# Substitutions in a nanobody against a haloarchaeal winged helix protein

The target is a winged helix-turn-helix DNA-binding protein from Halobacteria, or possibly one domain of it.

Target sequence: MDQTTTIKTSRISIELRDVDEEILWLLLEGRCTPRYLAGEIGVVQQYISQRLSRLVENDVVTKVDRGLYELPDEYRQEVTADE

Starting nanobody: QVQLQESGGGLVQPGGSLRLSCAASGSISSKNMMGWYRQTPGNQRELVATITSSGRPNYADSLKGRFTISRENAENTVYLQMNSLKPEDTAIYYCKYLQRLENIILEHYWGQGTQVTVSS

Predicted starting complex, target first:
């Protein structure tokens, strides 16, 4: 009855919310501040900062300076139709 | 690989309506977000509306009340209903598609664009 236990190693264990999708969408266009994101998405800045902290903890987003965030370089390129 | 096909543009008189469609095909992820931008010559693309994978819409402030974004997940298609069109809405409208693979891998694509012309 003892079956092999699969050990799961996850790079991301966070479940993304709608607001996270909107944050990622905007970060594709460039570095953003929490204030800018809050204004564009239409939610309070405190909530944006909370979500950004989660995304940084999970290596989805990079904090490049106090109050400034970006997507890692590998996520900022458009996918081309080469192939 | 994802391909986007916009349709529904054209010439319309002020006060008229158009409905744009953007159908995504190919290697589609169920975790995807879609939206519309527009661009006039010599200007940067301007965000018009977005809709999340769960269907939460968002709009540029100046367009609230005139434009409605919606999606049909079974067809991987996003729609932009544009009412009360004005000459300043004349632009090329681009579909943008963002999908997430395995939580951390992001892919994004732009459509070819469809012309909307609002003129008497």
């Amino acid at each position: 009855m003892d079956q092999t236990t699969t050990i799961k190693t996850s790079r991301i264990s966070i479940e993304l919310r709608d607001v996270d999708e909107e944050i990622l969408w905007l970060l594709l266009e460039g570095r953003c501040t929490p204030r800018y994101l809050a204004g564009e998405i239409g939610v309070v800045q405190q909530y944006i900062s909370q979500r950004l902290s989660r995304l940084v903890e999970n290596d989805v987003v990079t904090k490049v300076d106090r109050g400034l965030y970006e997507l890692p370089d590998e996520y900022r390129q458009e996918v081309t139709a080469d192939e | 690989q994802v391909q986007l096909q916009e349709s529904g543009g054209g010439l319309v008189q002020p006060g008229g309506s158009l409905r744009l469609s953007c159908a995504a095909s190919g290697s589609i992820s169920s975790k995807n977000m879609m939206g519309w931008y527009r661009q006039t010559p010599g200007n940067q693309r301007e965000l018009v509306a977005t809709i999340t994978s769960s269907g939460r819409p968002n709009y540029a402030d100046s367009l609230k009340g005139r434009f409605t974004i919606s999606r049909e997940n079974a067809e991987n298609t996003v729609y932009l209903q544009m009412n009360s069109l004005k000459p300043e809405d004349t632009a090329i409208y681009y579909c943008k598609y963002l999908q997430r693979l395995e939580n951390i891998i992001l892919e994004h694509y732009w459509g070819q664009g469809t012309q909307v012309t609002v003129s008497s």

The site includes a target helix on which W25 sits among the acidic D18, E21, E22 and E29, along with nearby leucines and a strand containing Q77 and E78. The nanobody meets it with its framework and its binding loops, CDR1, CDR2 and CDR3. All structures and outcomes here are computed rather than measured, with each substitution judged by how a model rates the predicted interface. Every design is made from the best so far, called the template, and compared with it.

## N58K

What happens when N58, in the binder's CDR2, becomes lysine?

Result: N58K is a poorer predicted binder. In the template, N58 hydrogen-bonds to target E22 and the backbone of E40 and I41, while the new design cannot be placed reliably. Lysine might seem suited to an acidic surface, but it probably cannot reproduce the bonds of a short amide.

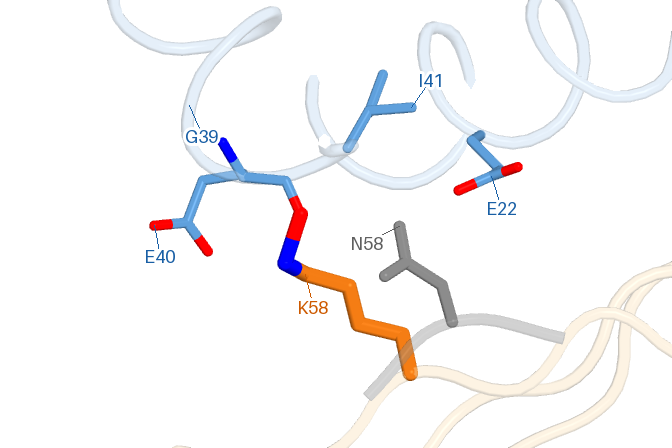
Close-up of N58K with target E22, E40 and I41, showing the old side chain in gray, the new in orange and target residues in blue. Throughout, dashed lines are the polar contacts of just the one model drawn; the text goes by what most predictions agree on, which may be fewer bonds.

## M33Y

How does tyrosine compare with methionine at CDR1 position 33?

Result: M33Y is predicted to bind much more weakly. M33 rests against target E21, E22 and W25, and with tyrosine the pose becomes uncertain. A flexible chain may fit between these residues where a rigid ring cannot.

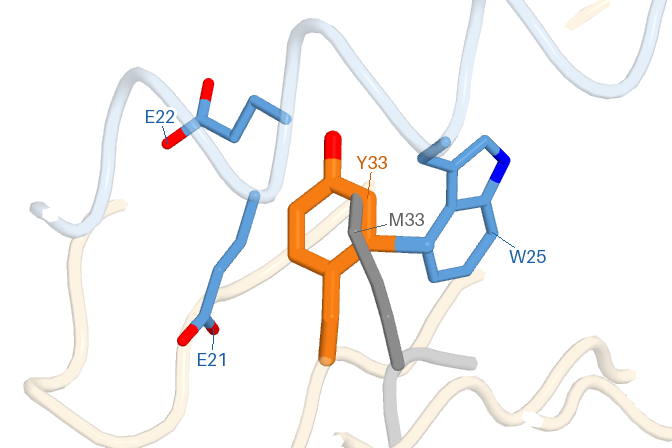
M33Y beside target E21, E22 and W25.

## G35Q

What if G35, also in CDR1, gains a glutamine side chain?

Result: G35Q comes out behind in the prediction. The glycine only grazes target W25, and the new design has no dependable pose. The absence of a side chain may be what leaves room for the tryptophan.

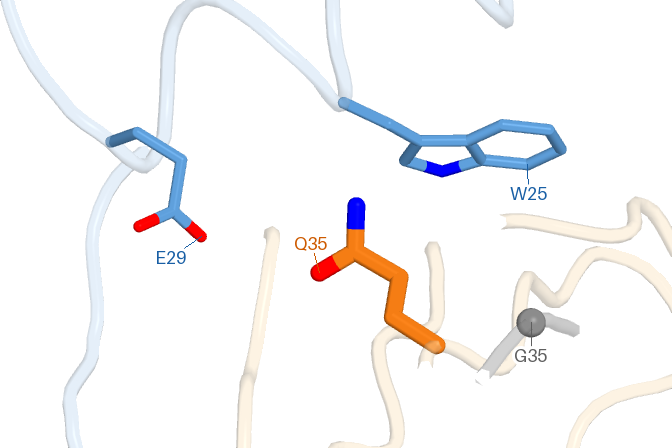
G35Q with target W25 and E29.

## T52F and N103K

What follows from pairing T52F in CDR2 with N103K in CDR3?

Result: The pair is predicted to impair binding severely. Binder T52 hydrogen-bonds to target D18 and lies against D18 and E22, whereas N103 merely brushes target I12. Losing the threonine hydroxyl is a plausible cause, but the new pose is uncertain and the two effects cannot be separated.

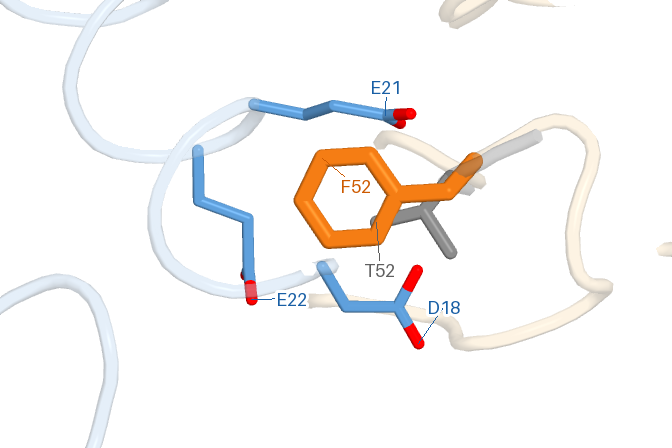
T52F laid onto the template's pose, with target D18, E21 and E22.

## M34Y

What does tyrosine do in place of M34 in CDR1?

Result: M34Y is a better predicted binder and becomes the template. Both residues make only glancing contact with target W25, but the pose shifts, and binder E107 loses its packing against target V79. Direct contacts do not explain the gain. This position usually faces a nanobody's core, so the ring may alter how the loops sit.

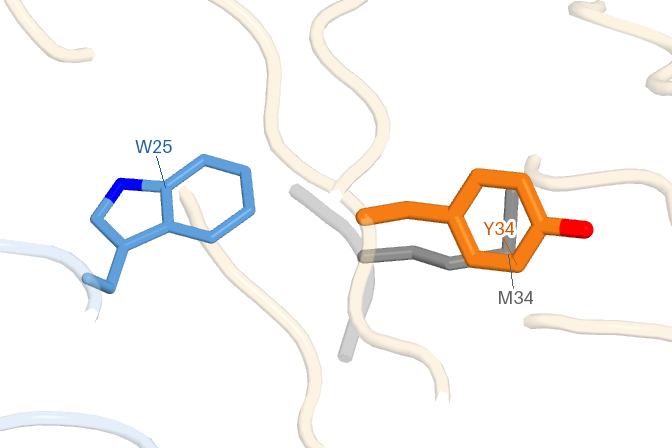
M34Y near target W25.

## G35M

On this template, how does methionine fare at CDR1 position 35?

Result: G35M comes out far behind in the prediction. Glycine's faint contact with target W25 gives way to a complex that cannot be modelled with confidence. Polar glutamine and nonpolar methionine both do poorly, which suggests that the difficulty is size.

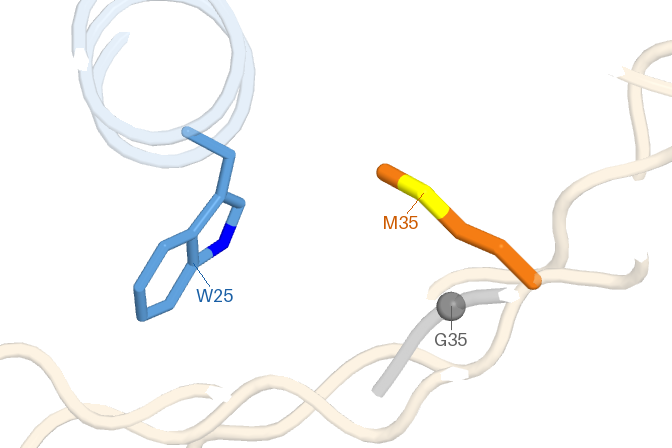
G35M alongside target W25.

## R100F and H108Y

Suppose CDR3 takes R100F and H108Y together: what changes?

Result: This design is predicted to bind much more tightly, and both substitutions are carried forward. Binder R100 lies against target L16 and forms a salt bridge with E21. F100 gives up the bridge but stays against both residues and reaches L24, so the ring plausibly suits this leucine patch.

Binder Y108 keeps histidine's packing against target L28, Q77 and E78 and its backbone bond with V79, adding a backbone bond with Q77 and a hydrogen bond to E78. Nearby, binder L106 trades target Y75 for L28, and E107 regains V79. Neither substitution can be credited alone.

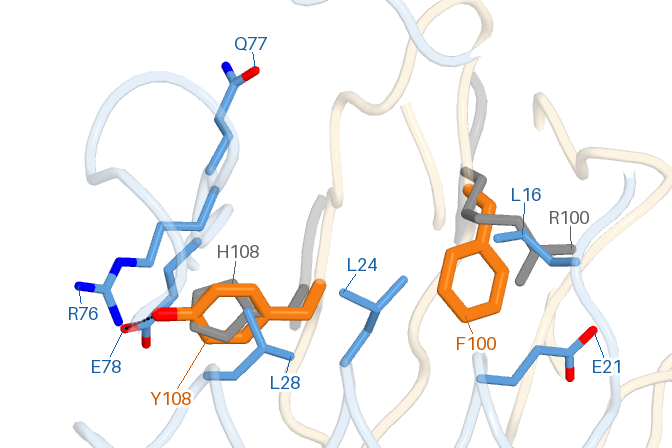
R100F and H108Y among target L16, E21, L24, L28, Q77 and E78.

## Y108E

What if the new CDR3 tyrosine, Y108, becomes glutamate?

Result: Y108E comes out about level in the prediction, and the template keeps tyrosine. Glutamate only skims target L28, Q77 and V79, without the ring's packing or the backbone bonds. Binder K31 and R56, however, gain hydrogen bonds to the target backbone at L16 and I41, which may compensate. The ring appears dispensable.

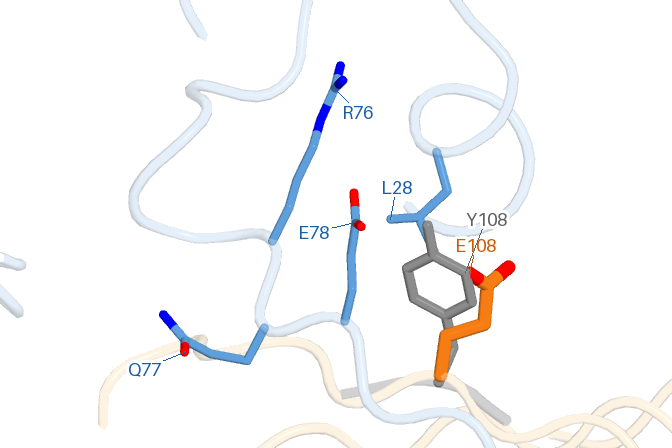
Y108E with target L28, R76, Q77 and E78.

## K31R and M33P

How does CDR1 respond to K31R combined with M33P?

Result: The combination is a poorer predicted binder. R31 retains lysine's contacts with target L16 and E21, and its additions include a salt bridge to D18 and a bond to the L16 backbone. P33 keeps methionine's contacts with E21 and W25 but loses E22, while binder L106 leaves target L24. Proline's short, constrained ring may cost more than arginine adds, though neither is tested alone.

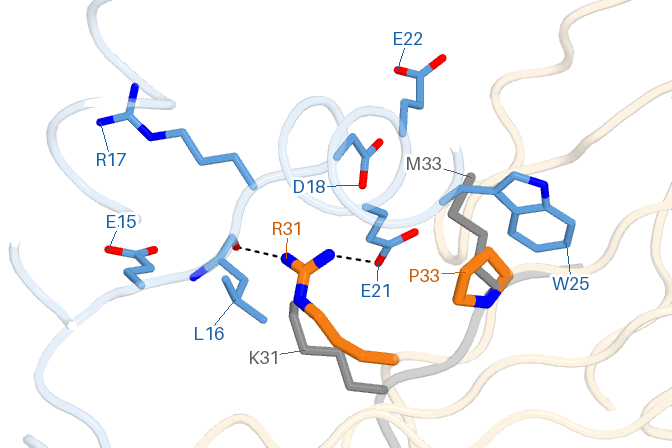
K31R and M33P with target L16, D18, E21, E22 and W25.

## K96Y and Y109L

What comes of K96Y and Y109L, at opposite ends of CDR3?

Result: The design is predicted to bind far more weakly. Y96 lies against target W25 just as lysine does. Y109 rests on target V79, whereas L109 only brushes A81. Lost packing could be responsible, as could the removal of a positive charge near the acidic helix.

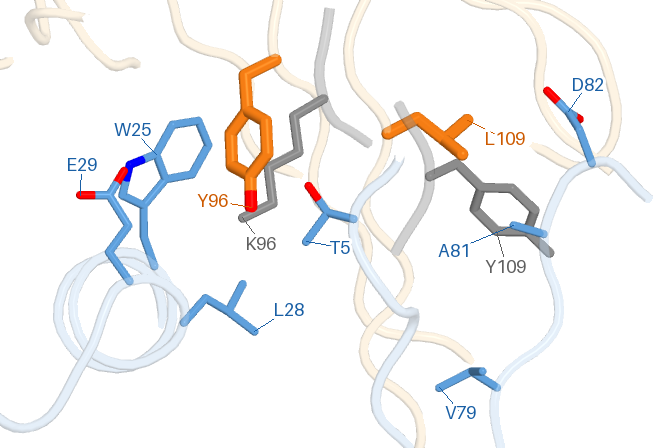
K96Y and Y109L with target W25, E29, V79 and A81.

## S54P and F100Y

Where do S54P in CDR2 and F100Y in CDR3 leave the design?

Result: It falls far behind in the prediction. Proline still touches target D18 but lacks serine's hydrogen bond to it. Y100 keeps target L16 and E21 but loses L24, and binder L106 loses L28. Removing a hydroxyl beside an aspartate and adding one beside leucines could each be costly.

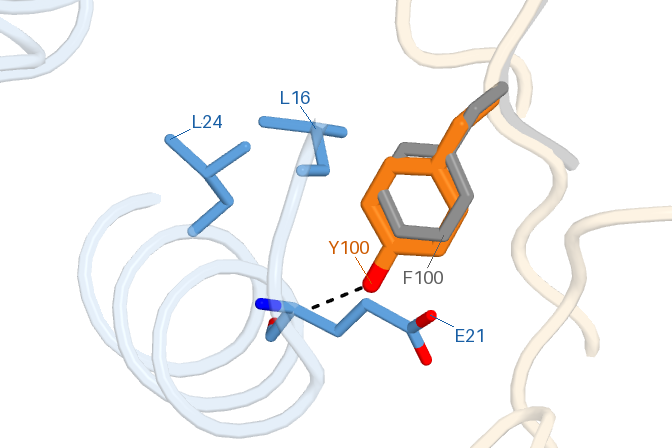
F100Y beside target L16, E21 and L24.

## T52L

What does leucine alone do at CDR2 position 52?

Result: T52L is a much poorer predicted binder. Leucine preserves the packing against target D18 and E22 but cannot hydrogen-bond to D18. Binder M33, R56 and N58 also lose contacts, although K96 gains a salt bridge with target E29. The position seems to need a small polar side chain, which also fits the design containing T52F.

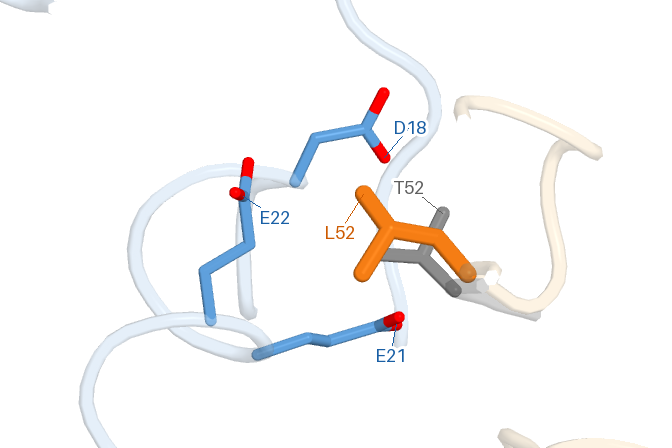
T52L with target D18, E21 and E22.

## I104T

Does it matter if I104 in CDR3 becomes the smaller, more polar threonine?

Result: Predicted binding is essentially unchanged, and the template stays. Isoleucine sits against target I12 and Y75, while threonine settles against I14, L16 and V60. This part of the loop appears to have alternative resting places.

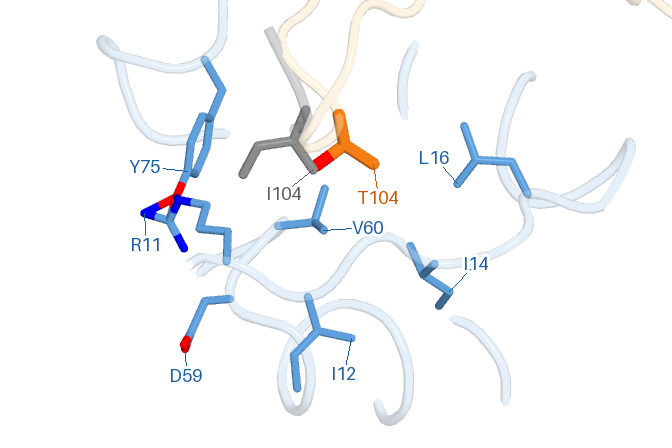
I104T among target I12, I14, L16, V60 and Y75.

## E107P

What is the effect of proline in place of E107 in CDR3?

Result: E107P is predicted to improve binding and joins the template. Glutamate leans on target V79, whereas proline only grazes Q77 and V79, and binder I105 gains contact with Q77. Proline may hold the loop in a shape that suits the target strand, and shedding a negative charge near an acidic target may also help.

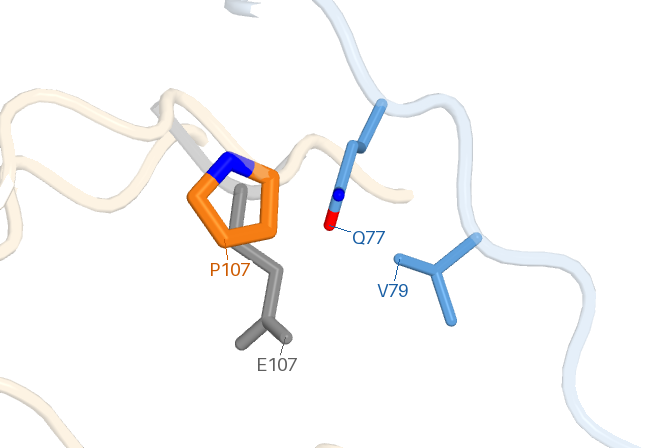
E107P near target Q77 and V79.

## G35Y and P107N

How does a design with G35Y in CDR1 and P107N in CDR3 compare?

Result: It is predicted to bind much more weakly. In the template, G35 lightly touches target W25, as P107 does Q77 and V79; the new design has no trustworthy pose. Crowding at position 35 would match the earlier designs, but losing proline may contribute too.

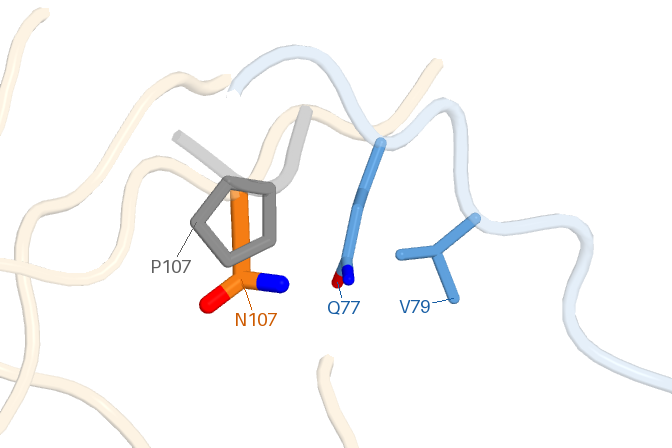
P107N laid onto the template's pose, with target Q77 and V79.

## N103W

What happens when N103 in CDR3 grows into tryptophan?

Result: N103W is about as good a predicted binder as the template and is not kept. Asparagine scarcely reaches target R11, while tryptophan lies against it and binder E102 forms a salt bridge with it. Contacts with this possibly mobile stretch near the target's N-terminus seem to add little.

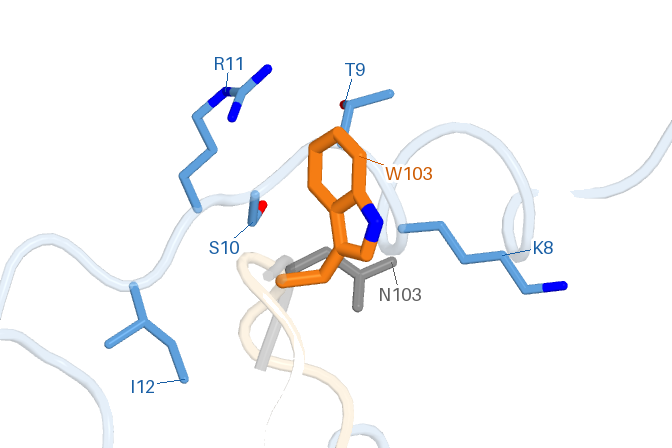
N103W with target S10, R11 and I12.

## Y108R

And what of arginine at CDR3 position 108?

Result: Y108R is predicted to impair binding greatly. Arginine retains tyrosine's packing against target L28, Q77 and E78 and even adds a salt bridge to E78. Yet binder residues 106 and 108 both lose their backbone-to-backbone bonds with Q77, although arginine still bonds to that backbone. Disturbed strand pairing is at best a partial explanation, since Y108E loses backbone bonds at little cost. The contacts leave the difference unresolved.

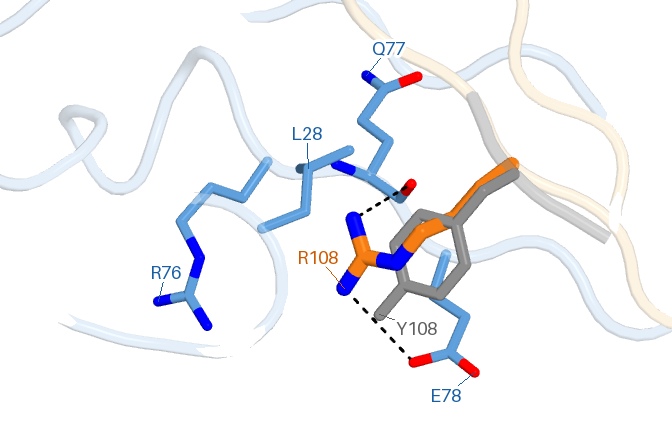
Y108R beside target L28, R76, Q77 and E78.

## I104G

What if I104 in CDR3 becomes glycine, with no side chain?

Result: I104G makes little difference to predicted binding, and isoleucine stays. Its packing against target I12, V60 and Y75 dwindles to faint contact with R11, I12 and Y75. Together with I104T, this suggests that the side chain contributes little.

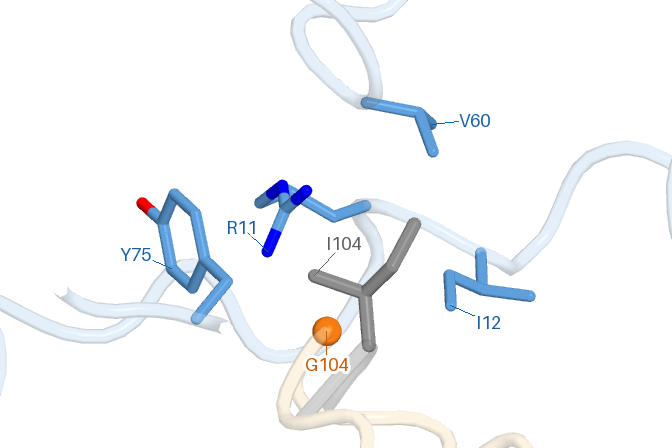
I104G with target R11, I12, V60 and Y75.

## The design with M34Y, R100F, E107P and H108Y

The best design overall carries these four substitutions. It is a far better predicted binder than the starting nanobody, and its interface is modelled with confidence.

Final sequence: QVQLQESGGGLVQPGGSLRLSCAASGSISSKNMYGWYRQTPGNQRELVATITSSGRPNYADSLKGRFTISRENAENTVYLQMNSLKPEDTAIYYCKYLQFLENIILPYYWGQGTQVTVSS

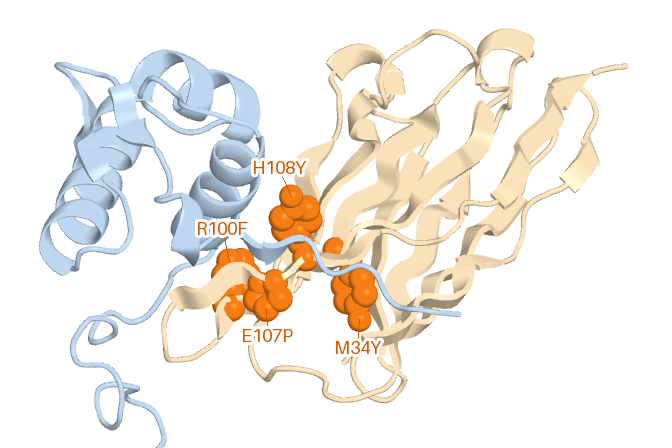
The whole final complex, with the target pale blue, the binder pale orange and the side chains that differ from the start as orange spheres.

## What does this target want from a binder?

Along the target's acidic helix, the predictions favor compact hydrogen-bonding side chains in CDR2: T52 and S54 at target D18, S53 at E21 and N58 at E22. The evidence is most direct for T52 and N58. Around target W25, they favor a flexible methionine at binder position 33 and glycine at 35, with Y37, T50, K96 and L98 completing the packing. Tyrosine is preferred to methionine at 34, apparently for an indirect reason.

In CDR3, the favored arrangement puts phenylalanine at 100 against target L16 and L24, proline at 107, and the backbone of L106 and Y108 alongside target Y75, Q77 and V79. Position 108 tolerates glutamate, and positions 103 and 104 accept quite different side chains.

The predictions argue against bulk at 35, large nonpolar residues at 52, tyrosine at 33, lysine at 58 and arginine at 108. Even on this acidic target, they seem to reward fit and well-placed hydrogen bonds more than added positive charge or extra contacts.